User: What is the target, and where does the binder sit?

Expert: It is a VapC family toxin from a type II toxin-antitoxin system in Caulobacteraceae. The site spans several helices and adjoining loops, mixing hydrophobic patches with charged side chains.

User: Here is the target: MWLFDTVALSETAKPRANLGFLSWIDQVADRDIHTSVLCLGEIRRGIEMLDPGAKRESLRMWLENDLTEWLGARVIPIDDRVAQSWGRLGARGSASPIDALIGASAAVAGLSVVTRNARDFHGLGVQVVDPWT

And the starting 92-residue minibinder: MSDFFDFDDFDEEDYDFGYSSNVDDFADYLAEKLFDQFNEYGSDVTLDNFDDYVEELRKEIKKILKKKGNKSFSFLDYFLAVKGLLRKIRKR

This is the structural model for those sequences.
Amino acid sequence: MWLFDTVALSETAKPRANLGFLSWIDQVADRDIHTSVLCLGEIRRGIEMLDPGAKRESLRMWLENDLTEWLGARVIPIDDRVAQSWGRLGARGSASPIDALIGASAAVAGLSVVTRNARDFHGLGVQVVDPWT
Amino acid sequence: MSDFFDFDDFDEEDYDFGYSSNVDDFADYLAEKLFDQFNEYGSDVTLDNFDDYVEELRKEIKKILKKKGNKSFSFLDYFLAVKGLLRKIRKR
Repeated sequence: MWLFDTVALSETAKPRANLGFLSWIDQVADRDIHTSVLCLGEIRRGIEMLDPGAKRESLRMWLENDLTEWLGARVIPIDDRVAQSWGRLGARGSASPIDALIGASAAVAGLSVVTRNARDFHGLGVQVVDPWT
Repeated sequence: MSDFFDFDDFDEEDYDFGYSSNVDDFADYLAEKLFDQFNEYGSDVTLDNFDDYVEELRKEIKKILKKKGNKSFSFLDYFLAVKGLLRKIRKR
């Protein structure tokens, strides 16, 4: 059903998450939540950019332990089907290569993208939901 | 120019209680910071019933910890506890 982009996935690491997002996800079953390997990569990169400290270590534990256990096999890889979809979707679009790959992953899996930045996915022909609004 | 994802808007002080064992101190901290959020959500939270909501948050966190069978908890555990509390507020 859903593919969480990096921002949507990272909301689960906030002790004080956005109330609109919380209200929306309350109605969503865990088995319907997916993400892309690229979103996990972006999270890792963001953690590595932080200065050493409690925030960095807490987020590392969240990525390495919580997300792995919570998502399990619902992490979509970049395989040949996704790459071919990416080529088709990006041919006339202006989306960044990363956002186009996330959109392509959603398209091949028949998922809607959950994002705070719906604008980033315009023109890719995928369904988008923004629970923050 | 590059618009990479980062954690700049994640408040540093929220992570002082991360994988800490002090559930009650974290619930007190959250109650102080969430008061305006509860009112913005259109709930019936007032200063008179605020402590009841804090106690419900403590109960949700302890329930999750008991289910896991240990004293350690994660930010996902906190996220789920806050989600549970907001469900109660949304009812009325």

How should I read the comparisons?

Expert: Each design is made from and compared with the best so far, the working design. All structures and binding effects are computed, and none has been tested experimentally.

User: Would you keep or drop Phe4Gly/Gln37Met?

Expert: Either way; predicted binding hardly shifts, so the starting design stays. Binder loop position 4 loses its contact with target Arg45, while Met37 in the first helix keeps target Leu19 and adds Arg16. The loss and gain may cancel.

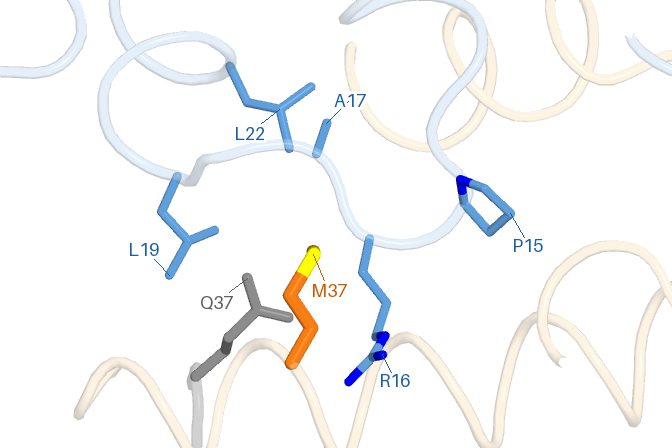
Gln37Met near target Arg16 and Leu19, with the old side chain gray, the new one orange and target residues blue. In every panel, a dashed line is a polar contact in that particular model; the text goes by what most predictions agree on, which may be fewer bonds.

User: Verdict on Ala31Met/Phe75Glu?

Expert: Beneficial in the prediction, and both carry forward. In the binder's third helix, Glu75 keeps target Ala13 and Ser58 but trades Pro15 for Trp62, suggesting that this spot needs no aromatic ring. Binder position 31 has no steady target contact either way, though it could contribute indirectly.

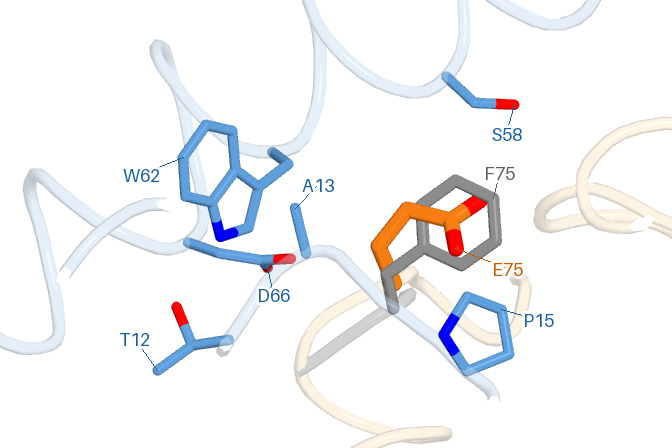
Phe75Glu among target Ala13, Pro15, Ser58 and Trp62.

User: True or false: Phe4Trp/Glu12Asp/Ser74Thr/Arg87Leu would outperform the working design.

Expert: False; it is predicted to underperform. Binder Leu87 cannot keep arginine's salt bridge to target Asp26, and binder Asp77 comes near the like-charged target Asp66. These costs may outweigh binder Asp12's new salt bridge to target Lys55 and binder Thr74's added contact with target Met61. Binder position 4 still meets target Arg45.

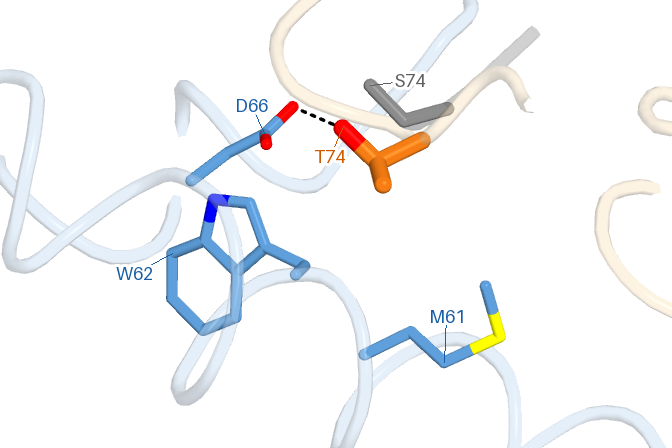
Ser74Thr beside target Met61, Trp62 and Asp66.

User: After Phe5Arg/Phe10Ala, does the binder attach better?

Expert: No, it is predicted to attach far less well, with no reliable placement. In the working design's loop, Phe5 lies against target Thr6, Val7, Ser10, Glu42 and Ile43, and Phe10 against target Ser10 and Lys14. A charged chain and a methyl group probably cannot replace those broad rings.

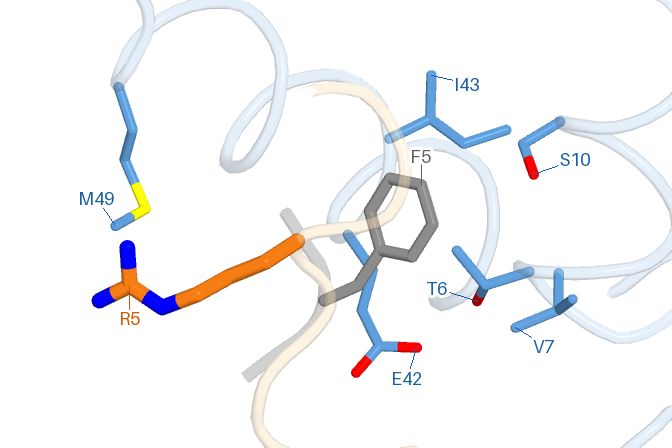
Phe5Arg with target Thr6, Val7, Ser10, Glu42 and Ile43.

User: Asp16Ala/Gln37Glu/Tyr41Phe/Ser43Phe would impair recognition of the target. True?

Expert: Not true; modelled recognition improves, and all four are kept. Binder Phe41 gives up tyrosine's hydrogen bond to target Ser23 but touches Gly20 as well as Leu19 and Ser23, so a nonpolar ring may suit this patch. Binder Glu37 only grazes target Arg16 and Leu19, and binder positions 16 and 43 make no lasting contact. No single substitution can take the credit.

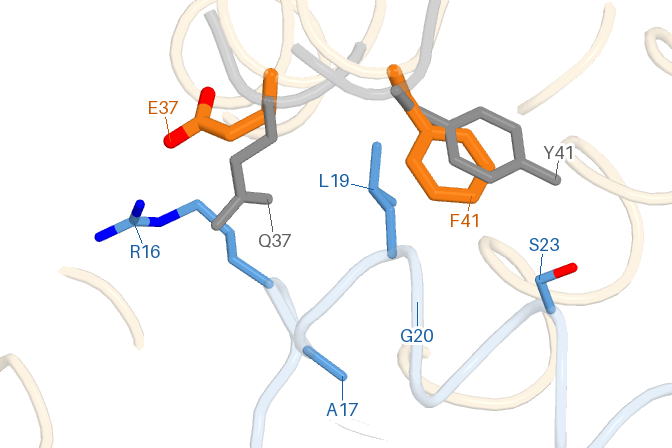
Tyr41Phe and Gln37Glu near target Arg16, Leu19, Gly20 and Ser23.

User: True or false: Asp11Leu/Lys83Glu strengthens binding.

Expert: False; predicted binding is much weaker, and the pose is uncertain. Binder Asp11 had a salt bridge to target Arg16, which leucine cannot make. Binder Lys83 lay against target Leu22 and Asp26, where a negative charge would probably be repelled.

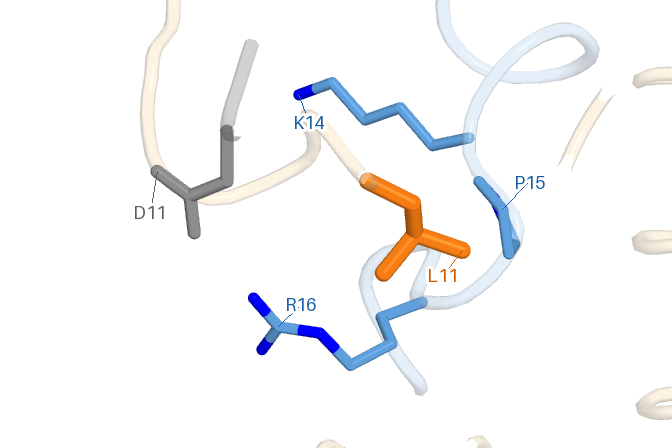
Asp11Leu, laid onto the earlier design's pose, near target Lys14, Pro15 and Arg16.

User: Would you keep or drop Phe7Gln/Phe10Gly/Leu76Gln/Arg90Phe?

Expert: Drop it; predicted binding suffers greatly, and no dependable pose emerges. Binder Phe7 had covered target Ile43, Gly46, Ile47, Leu50 and Leu59, and binder Leu76 had met target Asp66 and Trp70. Polar glutamines probably suit these largely hydrophobic surfaces poorly. The binder also loses its Phe10 ring and Arg90's hydrogen bond to target Ser23.

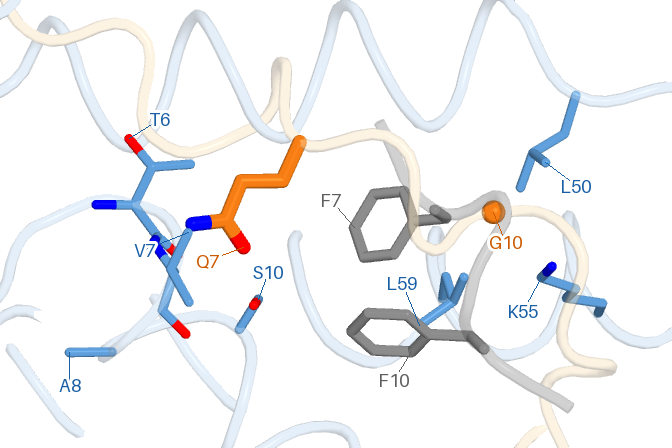
Phe7Gln and Phe10Gly, laid onto the earlier design's pose, near target Ser10, Leu50, Lys55 and Leu59.

User: Verdict on Leu34Gln/Arg90Leu?

Expert: Beneficial, as computed, and this becomes the working design. Binder Gln34 still rests on target Arg16 and adds a hydrogen bond to the Ala17 backbone, impossible for a leucine side chain. That may outweigh binder position 90 losing its hydrogen bond to target Ser23, and binder Leu30 leaving target Pro15.

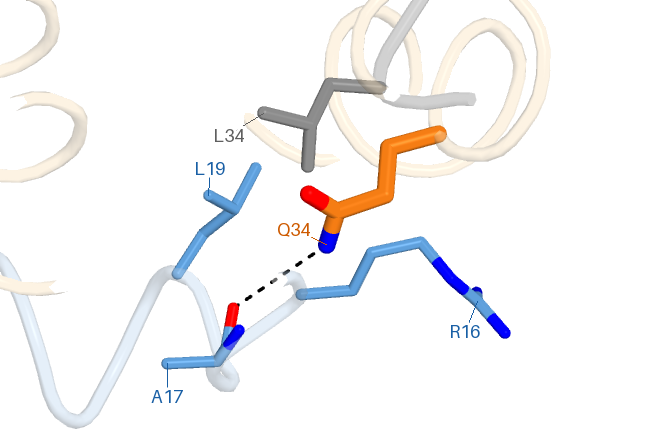
Leu34Gln beside target Arg16, Ala17 and Leu19.

User: True or false: Phe10Leu/Val23Leu would outperform the working design.

Expert: False; it is expected to fall far short, with no trustworthy pose. Binder Val23 had no steady target contact, so suspicion falls on removing the binder's Phe10 ring from target Ser10 and Lys14, although this pair cannot separate the effects.

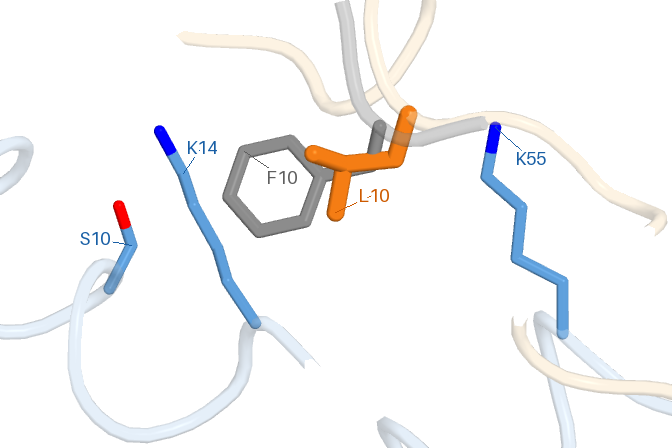
Phe10Leu with target Ser10, Lys14 and Lys55.

User: Does the binder attach better after Phe4Trp/Phe26Leu/Phe41Pro/Lys83Tyr?

Expert: No, predicted attachment is far poorer, and the new contacts are uncertain. Proline removes the ring lying on target Leu19, Gly20 and Ser23 and may distort the binder's first helix. Tyrosine removes a positive charge beside target Asp26. The other substitutions alter side chains that met target Arg45, Ile98 and Pro15, so several causes are plausible.

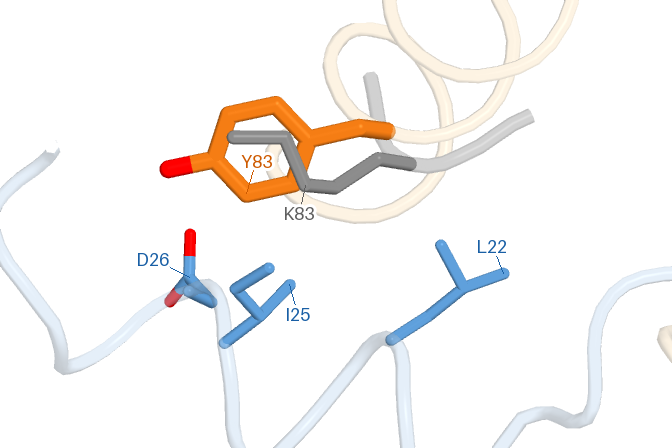
Lys83Tyr near target Leu22, Ile25 and Asp26.

User: Phe10Leu/Phe26Trp would impair recognition. True?

Expert: True, modelled recognition is severely impaired. Binder Leu10 keeps target Lys14 and its backbone hydrogen bond to target Lys55, but no longer reaches Ser10. Binder Trp26 meets target Pro15 as phenylalanine did. Farther away, binder Lys83 and Leu86 lose target Leu22 and Ser23, respectively.

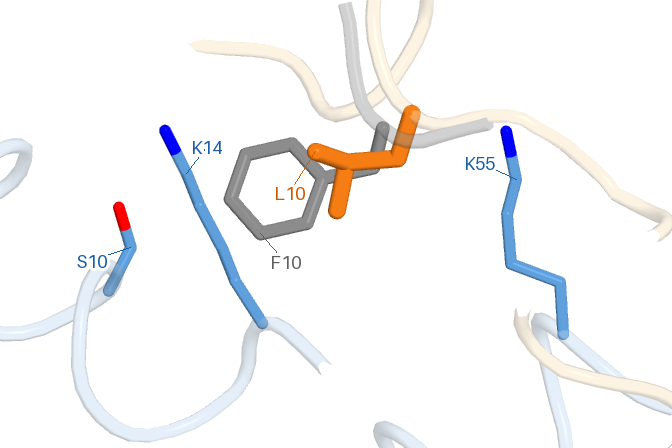
Phe10Leu beside target Ser10, Lys14 and Lys55.

User: True or false: Phe10Leu/Leu80Tyr strengthens binding.

Expert: False; computed binding weakens sharply. Binder Leu10 again loses target Ser10. Binder position 80, previously without a steady partner, now hydrogen-bonds to target Asp30 and Trp70, but those bonds do not rescue the design.

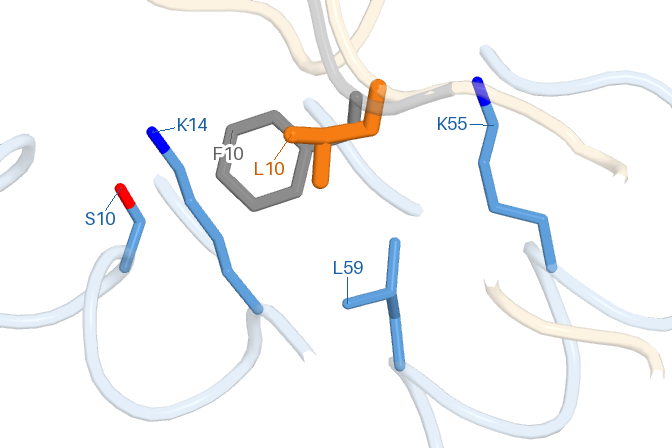
Phe10Leu among target Ser10, Lys14, Lys55 and Leu59.

User: Would you keep or drop Phe26Trp/Leu80Tyr?

Expert: Drop it; predicted binding suffers. Binder Trp26 retains target Pro15 and binder Tyr80 adds hydrogen bonds to target Asp30 and Trp70, so the contacts do not explain the decline. Each fares worse still when paired with Phe10Leu, suggesting that the binder's Phe10 ring matters particularly.

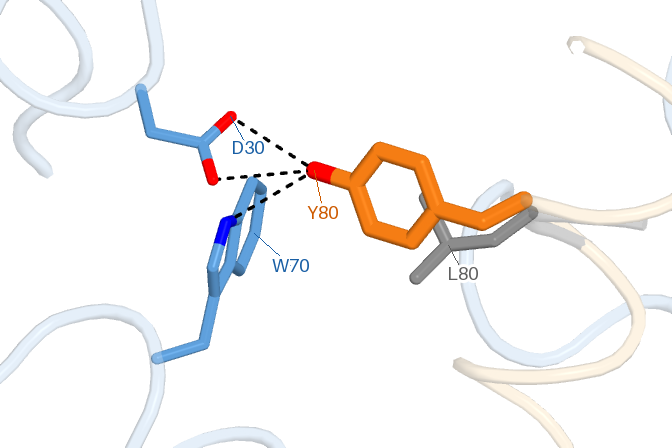
Leu80Tyr with target Asp30 and Trp70.

User: Verdict on Leu86Val/Leu90Phe?

Expert: Beneficial by prediction, so both carry forward. In the binder's third helix, the smaller Val86 still reaches target Leu22 and Ser23. Binder Phe90 loses leucine's faint contact with target Ser23, and binder Glu75 leaves target Ala13. These contacts offer no clear reason for the gain.

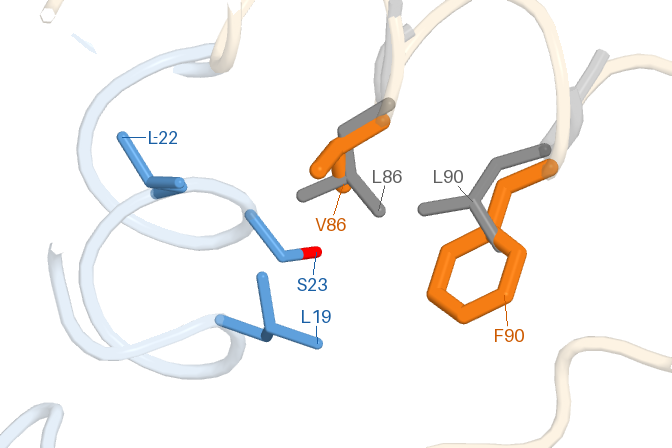
Leu86Val and Leu90Phe near target Leu19, Leu22 and Ser23.

User: True or false: Ile89Leu/Phe90Leu would outperform the working design.

Expert: True, it is predicted to do better, and it takes over. Binder position 89 has no steady target contact before or after, and the restored Leu90 just brushes target Ser23. Leucine favors helices more than isoleucine does, which might help, but the contacts explain little.

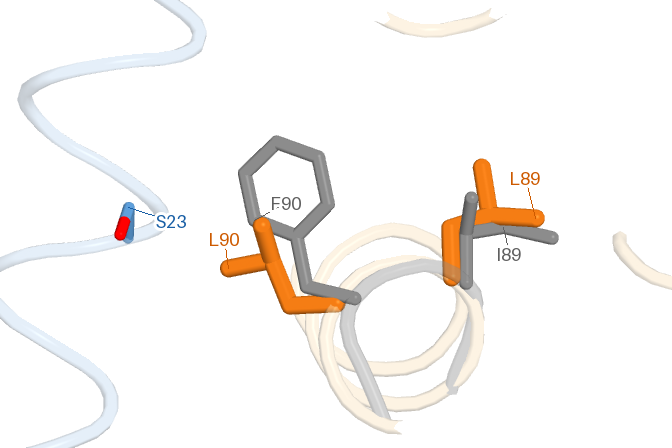
Phe90Leu and Ile89Leu with target Ser23.

User: After Phe5Arg/Asp14Met, does the binder attach better?

Expert: No, it is expected to attach much less well. Binder Arg5 abandons phenylalanine's patch around target Val7 and Ile43 for Met49. Binder Met14 keeps target Pro15 but loses the salt bridge to Arg16. Binder Phe4 and Tyr15 also lose contacts, suggesting a wider disturbance of the loop.

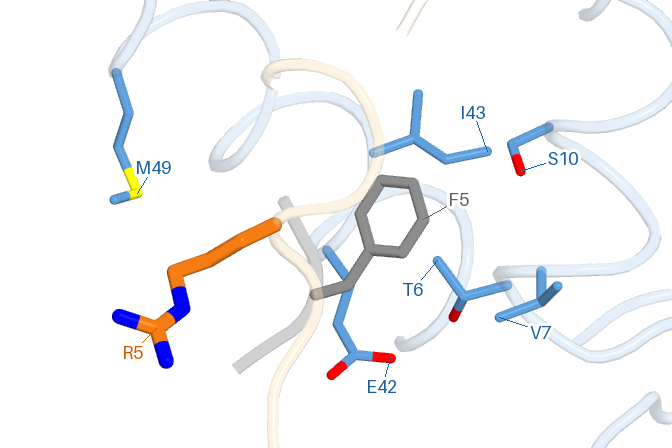
Phe5Arg with target Val7, Ser10, Ile43 and Met49.

User: Tyr19Glu/Tyr29Phe/Phe38Leu/Arg87His would impair recognition. True?

Expert: True, predicted recognition is greatly impaired. Binder loop position 19 loses its packing on target Met61 and its hydrogen bond to that residue's backbone. Binder His87 offers target Asp26 a hydrogen bond in place of a salt bridge. Both losses could matter, whereas binder Leu38 keeps target Leu19, and binder position 29 loses only a glancing contact with target Arg16.

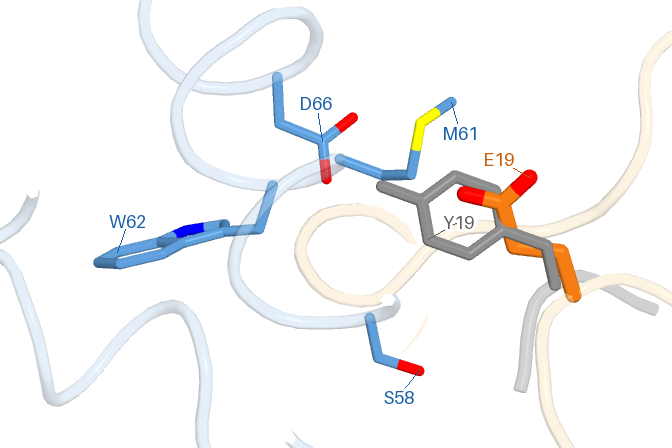
Tyr19Glu near target Ser58, Met61, Trp62 and Asp66.

User: Which design is best overall?

Expert: The one reached with Ile89Leu/Phe90Leu, predicted to bind far better than the start, with a confidently modelled interface. Altogether it carries Asp16Ala/Ala31Met/Leu34Gln/Gln37Glu/Tyr41Phe/Ser43Phe/Phe75Glu/Leu86Val/Ile89Leu/Arg90Leu.

Its sequence is: MSDFFDFDDFDEEDYAFGYSSNVDDFADYLMEKQFDEFNEFGFDVTLDNFDDYVEELRKEIKKILKKKGNKSFSELDYFLAVKGLVRKLLKR

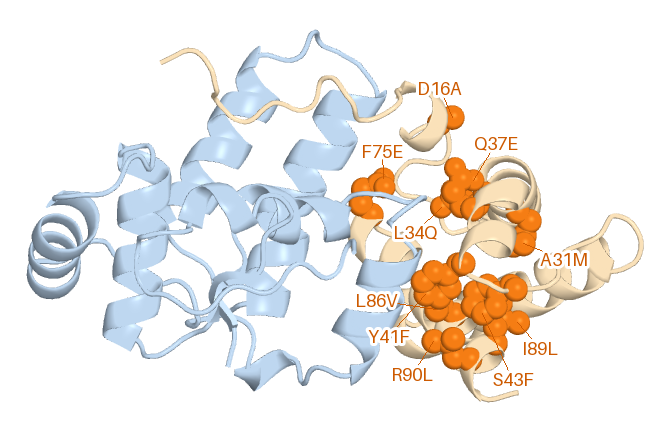
The whole final complex, with the target pale blue, the binder pale orange and side chains that differ from the start as orange spheres.

User: What does this target want from a binder?

Expert: The predictions favor an aromatic binder loop: Phe5 on target Val7 and Ile43, Phe7 around target Ile47 and Leu59, Phe10 on target Ser10 and Lys14, and Tyr19 on target Met61. Binder Tyr15 and Phe79 also make broad contacts, though neither is varied.

They also favor complementary charges, with binder Asp11 and Asp14 at target Arg16, and binder Lys83 and Arg87 at target Asp26. On the binder's helices, polar Gln34 and Glu75 hydrogen-bond to the target's Ala17 backbone and Ser58, while nonpolar Phe41, Leu76 and Val86 cover target Leu19, Trp70 and Leu22, respectively.

Because the substitutions come in groups, these individual preferences are inferences. The predictions argue against replacing the loop's rings at binder positions 5, 7, 10 and 19, removing or reversing the paired charges, and putting proline in a contacting helix.